Mutations in an antibody Fv modelled against acetolactate synthase

The antibody covered a surface of acetolactate synthase made up of several β-strands, a neighbouring helix with exposed methionines, and a short loop leading from that helix into one of the strands. All structures and binding effects described here came from computation rather than measurement.

Target sequence: MIALTVRIDTLDALNVRLALHRALGDRIGVYLLSVDHAHAQSTLELQCERGELDAMMAAIMRGLPCAEFGPARPAAAITER

Starting Fv: VH: QVQLQESGPGLVKPSETLSLTCTVSGFSDDFYQWHWVRQAPGKGLEWLGVINNYGVAMYNTPFTSRLTISVDTSKNQFSLKLSSVTAADTAVYYCARRRSGAFAHWGQGTLVTVSS VL: EIVLTQSPDFQSVTPKEKVTITCRASQSVGNYLHWYQQKPDQSPKLLIKHASTLQSGIPSRFSGSGSGTDFTLTINSLEAEDAATYYCQQSSSYLTTFGQGTKLEIK

This is the structural model for those sequences.
């Protein structure tokens, strides 16, 4: 599993979740990490399998043109903890 | 804050490859999208493409066959290569950083002339 | 491709007059429309983002309005230093585009 940090406009936060689930299915975890009120931006963590990372990034760049990519790191599988 | 600096040859022969590098400094967060924009003399601005820190790039439609953008994160640099150039590719080339859809930070631009 | 059409292409203006520049998008861009000023031999300078948000350090005589397809940049009481070319830019699509530009000159 890979956890990718993405920064988006806060006004797009709900639409981001909906667009990602429609385009990539429910294999993608979407979690809100923080809100930067000074810039009206939200930081999300997206979780996917390693083999899906490039496809997920390309889909985000097409559907969420204002999105910015931050760090990616290995992540443990989410199982109730 | 963020500073962007273009570098590369100012003169390129027709049919050859135009190659530029943008060096980024003063960067204070971990979010990257690196853009190239050009402006032919006396003309408007034209977006060329974008690359993220992981090498995923997207190009403006007319350039998909000729344009390559690459990134070297160890040097804080990203590069542009435009193949098979003609006089129509003569322009000032800018690197820029976009945030919330707008380009608030630009390099000073570098003129590239395509001439025999 | 979203085409942005600015009007006018060129305008010669007297100092202290009110100036309006329009930008029309070929399809809705919401409020993802931005305005730039460019003086000769300089990089573009961001004036307004998201249709109406004035950027830090930009004089209050600049304002923006509109949403969807029709947008306006207004300069209330033009100053000589405002002679420049102005561009709109949309970021609603990943294929970001610019208007053709509007050149303002001082009479």
């Amino acid at each position: 599993m890979i956890a990718l940090t993405v920064r988006i406009d806060t006004l797009d936060a709900l639409n981001v979740r909906l667009a990602l689930h429609r385009a990539l299915g429910d294999r993608i975890g979407v979690y809100l990490l923080s809100v930067d009120h000074a810039h009206a931006q939200s930081t999300l963590e997206l979780q996917c399998e390693r083999g899906e990372l490039d496809a997920m990034m390309a889909a985000i760049m097409r559907g969420l043109p204002c999105a910015e990519f931050g760090p990616a790191r290995p992540a443990a599988a989410i199982t109730e903890r | 804050q963020v500073q962007l600096q273009e570098s590369g040859p100012g003169l390129v022969k027709p049919s050859e490859t135009l190659s530029l590098t943008c060096t980024v400094s003063g960067f204070s967060d971990d979010f990257y999208q690196w853009h190239w924009v050009r402006q032919a003399p006396g003309k408007g601005l034209e977006w060329l493409g974008v690359i993220n820190n992981y090498g995923v790039a997207m190009y403006n439609t007319p350039f998909t066959s000729r344009l390559t953008i690459s990134v070297d994160t160890s040097k804080n640099q990203f590069s542009l290569k435009l193949s098979s150039v003609t006089a129509a590719d003569t322009a000032v080339y800018y690197c820029a950083r976009r945030r919330s859809g707008a380009f608030a930070h630009w390099g000073q631009g570098t003129l590239v002339t395509v001439s025999s | 491709e979203i085409v942005l059409t600015q009007s006018p292409d060129f305008q010669s203006v007297t100092p202290k007059e009110k100036v309006t520049i329009t930008c029309r998008a070929s399809q809705s861009v919401g409020n993802y429309l931005h305005w730039y000023q460019q003086k000769p031999d300089q990089s573009p300078k961001l004036l307004i983002k998201h249709a109406s948000t004035l950027q830090s350090g930009i004089p209050s005589r600049f304002s923006g309005s509109g949403s969807g397809t029709d947008f306006t940049l207004t300069i209330n009481s033009l100053e000589a230093e405002d002679a420049a070319t102005y561009y709109c830019q949309q970021s609603s699509s990943y294929l970001t585009t610019f208007g053709q530009g509007t050149k303002l000159e001082i009479k």

Numbering is sequential along each chain and follows no antibody scheme. Antibody residues are labelled VH or VL, and unlabelled residues belong to the target. Each mutant was compared with the parent sequence, the best design at that point.

The first mutant combined VH D29E, VH F31Y and VH Y32F. Originally, VH D29 formed a salt bridge with target R7, VH F31 lay across T5 to R7 and E68 to G70, and VH Y32 shared a backbone hydrogen bond with F69. The mutant ranked about level with the parent sequence and was not kept. The glutamate lost the salt bridge, but the tyrosine covered most of the same patch, the backbone bond survived, and VH R99 paired with E68. Small gains and losses may have cancelled.

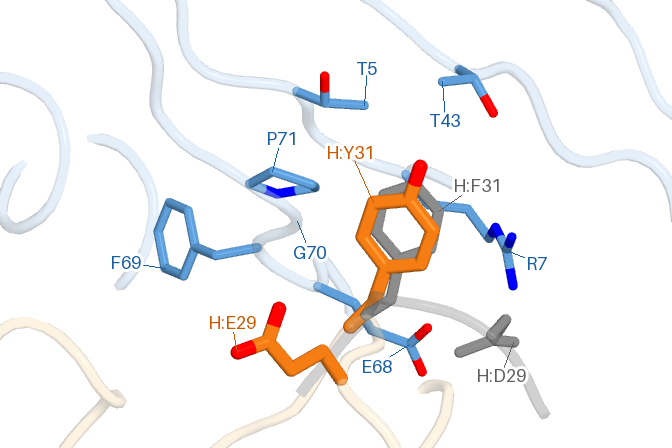
VH F31Y and VH D29E are shown with old side chains in gray, new ones in orange, and target residues including T5, R7 and F69 in blue. Dashes in these pictures mark polar contacts in a single prediction; a bond that most other predictions lack is treated as absent in the text.

VL S91D and VL Y94M replaced a serine that grazed P65 and C66 and a tyrosine that rested against R62. This pair scored far below the parent sequence. The complex could not be modelled with confidence, so no new contacts could be assigned, and neither the added charge nor the lost ring could be singled out.

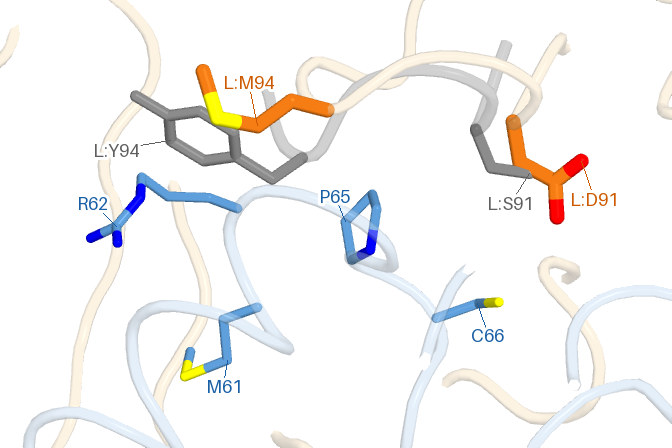
VL Y94M and VL S91D are shown near target M61, R62, P65 and C66.

VH M58F exchanged a methionine lying against M61 and R62 on the helix. Predicted affinity was essentially unchanged, and the starting design remained the parent sequence. The ring kept both contacts and also reached A58, suggesting that either hydrophobic side chain served adequately here.

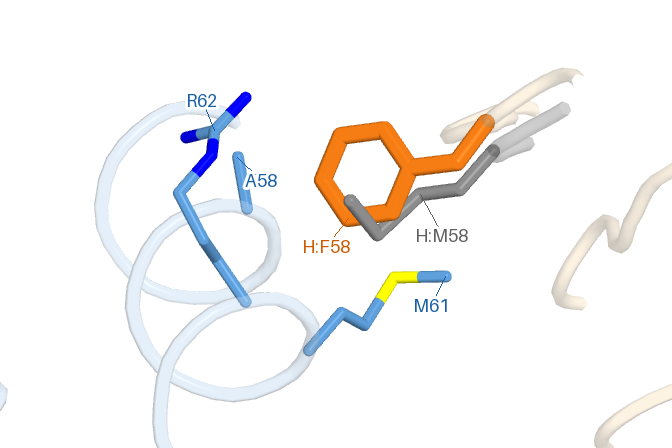
VH M58F is shown beside target A58, M61 and R62.

VH R98Q altered an arginine that hydrogen-bonded to the backbone of P65. The mutant came out ahead in the prediction and became the parent sequence. Glutamine bonded to the backbone of P65, C66 and A67, while VH S100 gained a backbone hydrogen bond with E68 and VH Y54 reached L4. A compact amide, able to both donate and accept hydrogen bonds, probably matched this loop better than the long, charged arginine.

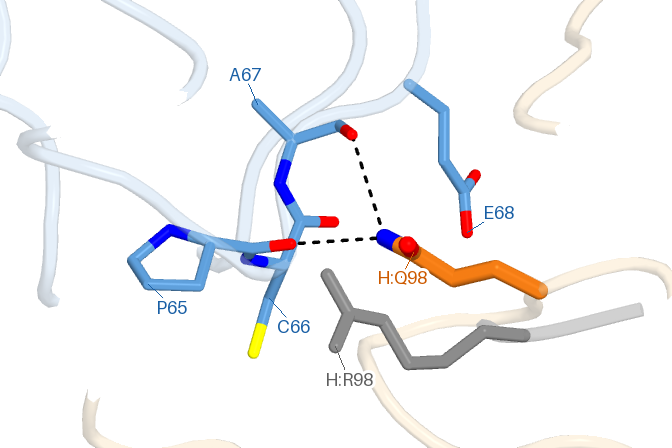
VH R98Q is shown with target P65, C66, A67 and E68.

VH N52Y put a large ring in place of an asparagine that touched F69. It was expected to reduce affinity sharply and was dropped. The tyrosine contacted M57, M61 and F69, but VH Q33, VH Y54 and VH V56 each lost some packing. The added bulk may have displaced neighbours that were already well seated.

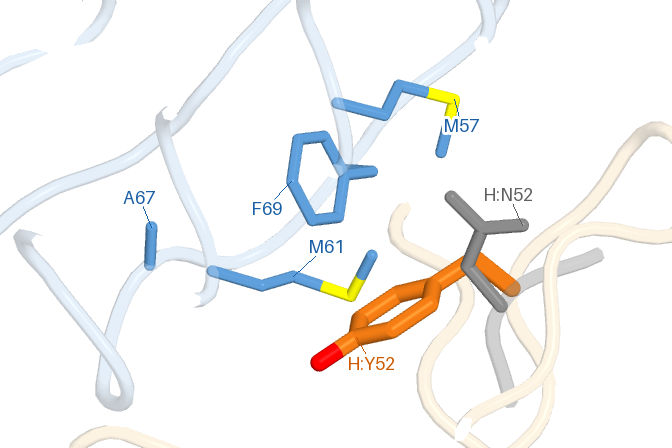
VH N52Y is shown among target M57, M61, A67 and F69.

The next mutant carried VH M58L, VH Q98R and VL Y94F. The methionine had touched M61 and R62, the glutamine had bound the loop backbone, and the tyrosine had contacted P65 and hydrogen-bonded to R62. The combination ranked worse than the parent sequence. Leucine and phenylalanine preserved the packing, but the bond to R62 disappeared and arginine bonded only to P65. Reversal of the earlier gain was a likely cause, although the other mutations may have contributed.

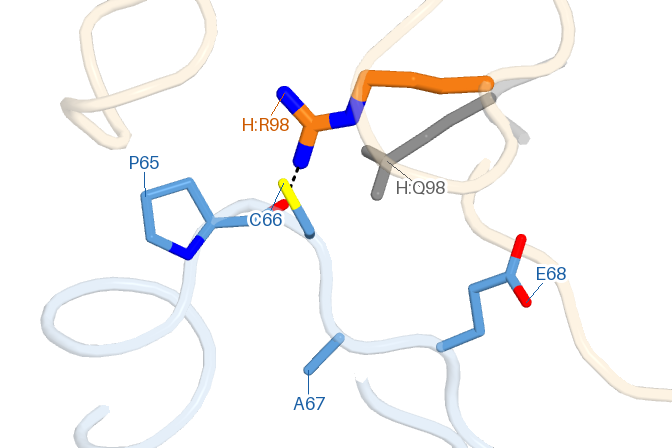
VH Q98R is shown alongside target residues P65 to E68.

VH V56I was then paired with VH M58F. The valine had rested on D54, M57, A58 and M61, and the methionine on M61 and R62. Expected to be a stronger binder, this mutant was carried forward. Isoleucine kept the valine's partners, phenylalanine added A58, and VH N52 now touched M61. Fuller hydrophobic coverage of the helix probably helped. Since VH M58F alone had been neutral earlier, the gain may have needed the isoleucine or the two together.

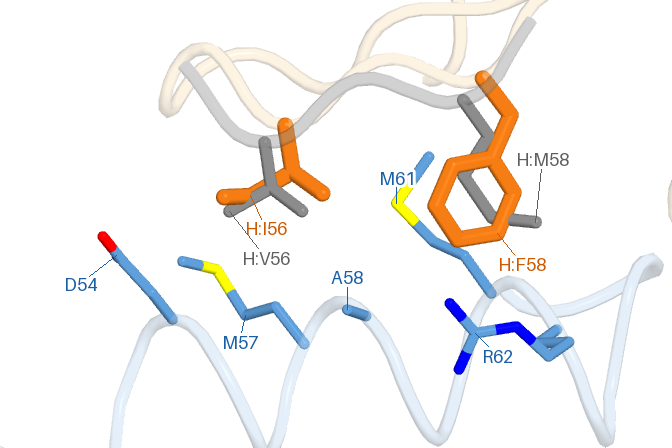
VH V56I and VH M58F are shown against target D54, M57, A58, M61 and R62.

VH R99G and VH S100G removed two side chains from CDR-H3. The arginine had lain against R7, despite their like charges, and bonded to Q41, while the serine had bonded to D9, Q41 and, through the backbone, E68. The mutant came out behind in the prediction. Of these interactions only the backbone bond remained. Lost polar contacts and a more flexible loop plausibly outweighed any relief of charge repulsion.

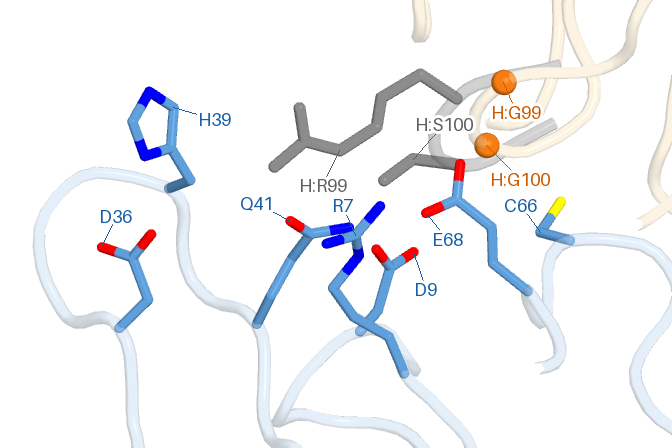
VH R99G and VH S100G are shown with target residues including R7, D9, Q41 and E68.

VH W34S, VH V50I and VL N31S were introduced together. Of the original residues, only the valine touched the target consistently, at M61. The set was expected to enhance affinity and became the new parent sequence. Isoleucine still met M61, neither serine made a stable contact, and VH Q98 gained a hydrogen bond to E68. VH R97 also no longer sat close to the like-charged R7. Snugger packing or a shift in the loops could have been responsible, but no single mutation could be credited.

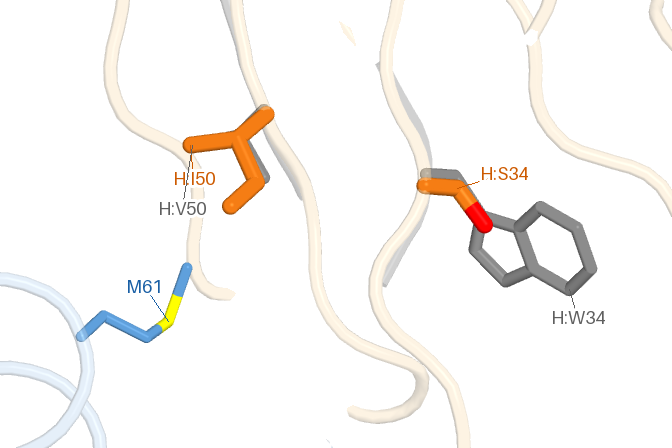
VH V50I and VH W34S are shown with target M61.

Another mutant combined VH I56H, VH S100E and VH G101Y. The isoleucine had covered the helix, the serine had bonded to D9 and Q41, and the glycine had brushed C66 and E68. It ranked far worse than the parent sequence. Histidine bonded to D54 but left A58 and M61, glutamate lost the bonds to D9 and Q41, and tyrosine reached D9, C66 and the A40 backbone. Poorer helix coverage, an acid near D9 and crowding in CDR-H3 were all possible causes.

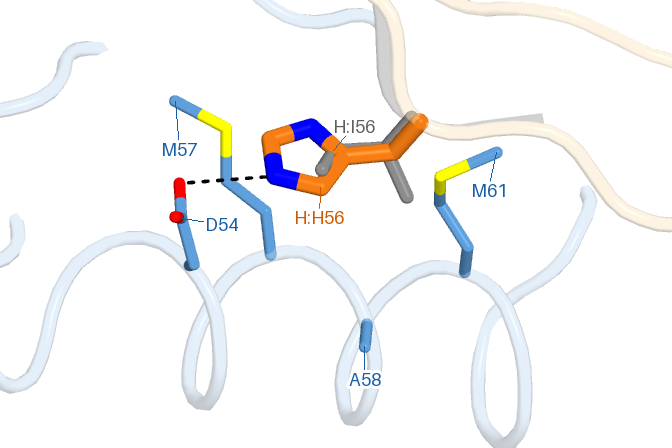
VH I56H is shown beside target D54, M57, A58 and M61.

VH F58I, tested alone, replaced the ring that spanned A58, M61 and R62. The result was expected to be a weaker binder and was set aside. Isoleucine retained M61 and R62 but missed A58, and VH Q98 lost its bond to E68. Methionine had also lacked the A58 contact without penalty, so the shorter, β-branched shape of isoleucine may have mattered more than that loss.

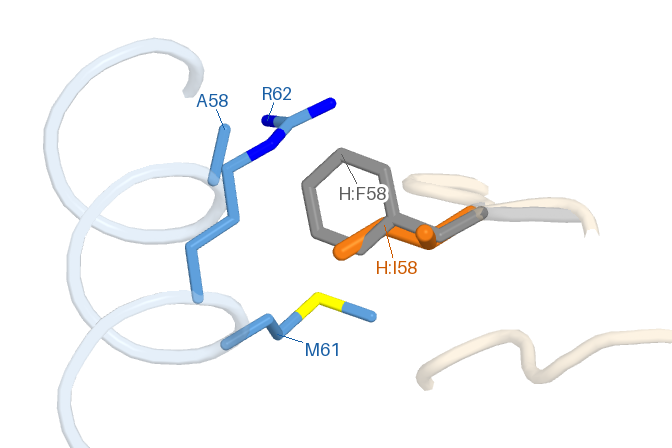
VH F58I is shown next to target A58, M61 and R62.

VH Y32I, VH F58K and VL Y94A changed three aromatic residues, which had respectively paired with the F69 backbone, covered the helix and leaned on R62. The mutant fell far behind in the prediction. The backbone bond persisted, but lysine touched only M61, alanine hardly reached the target, and neighbouring CDR-H2 residues lost helix contacts. Stripping the rings from around R62 while bringing a positive charge near it probably loosened this side of the interface.

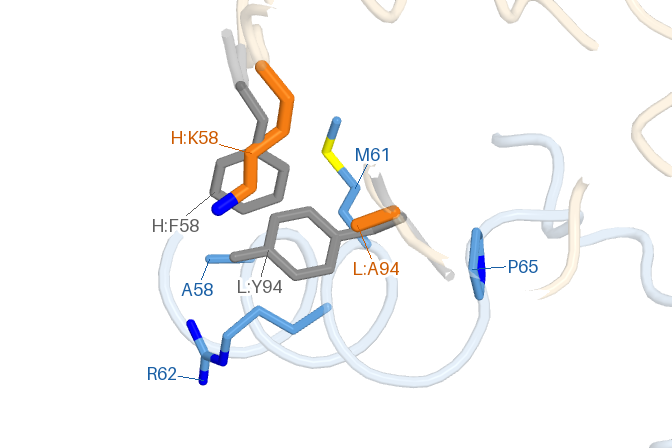
VH F58K and VL Y94A are shown with target A58, M61, R62 and P65.

VH Q33N, VH I56V and VL T96P affected a glutamine lying on E68 and F69, an isoleucine on the helix, and a threonine with no lasting target contact. Together they scored far below the parent sequence. Asparagine traded the packing for a bond to the A67 backbone, valine missed D54, and VH Q98 lost its hold on E68. Valine had been tolerated earlier, so the shorter amide or a proline-induced change in CDR-L3 may have cost more, but the contacts did not settle this.

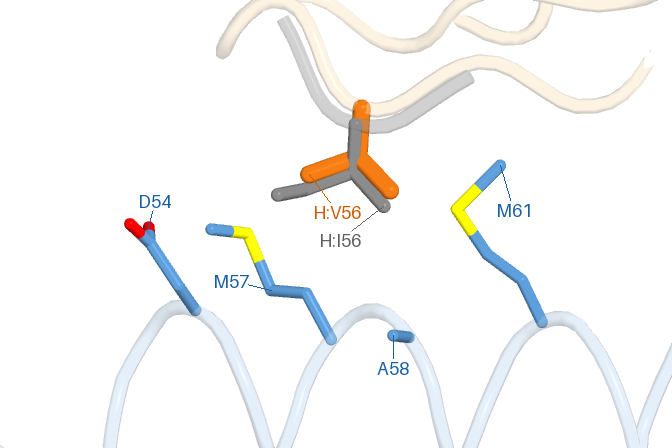
VH I56V is shown near target D54, M57, A58 and M61.

VH F31I, VH Y32K and VH F58V replaced the ring lying across the strands, the backbone partner of F69 and the ring on the helix. A large reduction in affinity was predicted. Isoleucine touched only E68, lysine made no stable contact, and valine kept only M61. The salt bridge from VH D29 to R7 also broke. The smaller side chains apparently could not cover the surfaces that the phenylalanines had spanned.

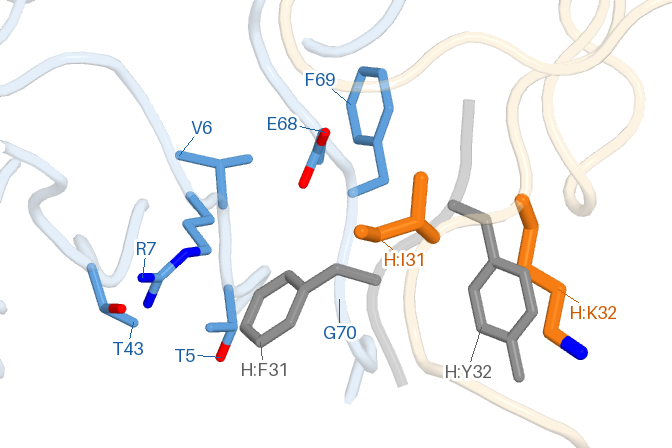
VH F31I and VH Y32K are shown over target T5 to R7, T43 and E68 to G70.

VH F31Y, VH Y54F and VH I56R were also combined. The phenylalanine had covered the strands, the tyrosine had bonded to the backbone of G70 and A72, and the isoleucine had lain along the helix. This mutant was expected to be a much weaker binder. VH Y31 missed V6 and T43, VH F54 kept its packing but lost both hydrogen bonds, and VH R56 formed a salt bridge with D54 while leaving M57 and approaching the like-charged R62. Because VH F31Y had appeared in a neutral mutant, the other two mutations seemed the likelier causes.

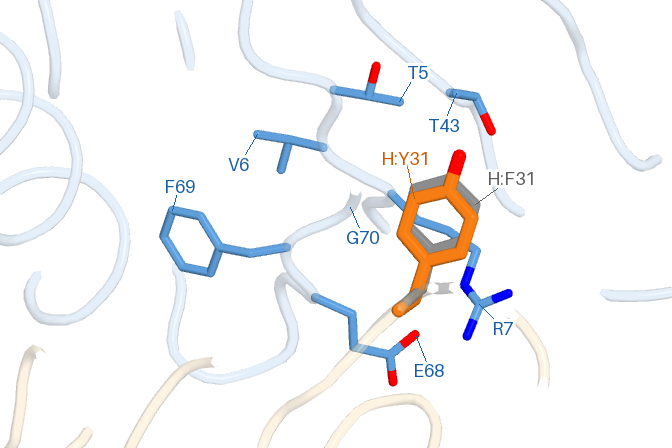
VH F31Y is shown with target residues including T5, V6, R7, T43 and F69.

The best design overall carried VH W34S, VH V50I, VH V56I, VH M58F, VH R98Q and VL N31S. It ranked far better than the starting Fv, and its interface was predicted with confidence.

Final Fv: VH: QVQLQESGPGLVKPSETLSLTCTVSGFSDDFYQSHWVRQAPGKGLEWLGIINNYGIAFYNTPFTSRLTISVDTSKNQFSLKLSSVTAADTAVYYCARQRSGAFAHWGQGTLVTVSS VL: EIVLTQSPDFQSVTPKEKVTITCRASQSVGSYLHWYQQKPDQSPKLLIKHASTLQSGIPSRFSGSGSGTDFTLTINSLEAEDAATYYCQQSSSYLTTFGQGTKLEIK

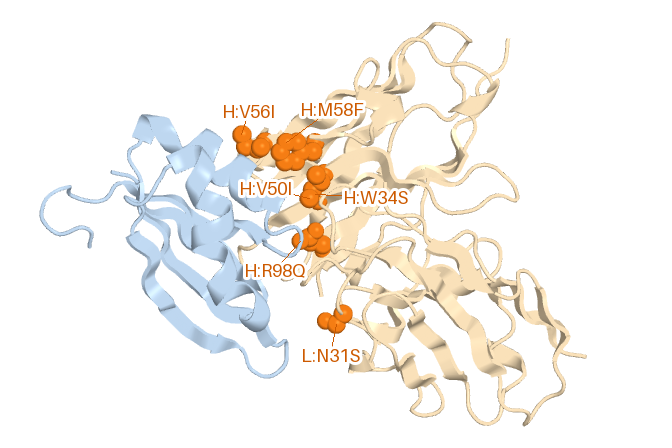
The final complex is shown with the target in pale blue, the Fv in pale orange and the mutated side chains as orange spheres.

The predictions favored hydrophobic coverage of the target helix around M61 by VH I50, VH I56 and VH F58, with a small residue at VH 52 and the ring of VL Y94 against R62. On the loop backbone from P65 to A67, they preferred glutamine to arginine at VH 98. Across the strands, the best design kept an aromatic ring at VH 31, backbone pairing at VH 32, the hydroxyl of VH Y54, and polar contacts from VH R99 and VH S100, although these positions were tested only in combinations. Single mutations argued against a bulky ring at VH 52 and isoleucine at VH 58. Combined mutations argued, less directly, against positive charges near R62 and against trimming the side chains that covered the helix and strands.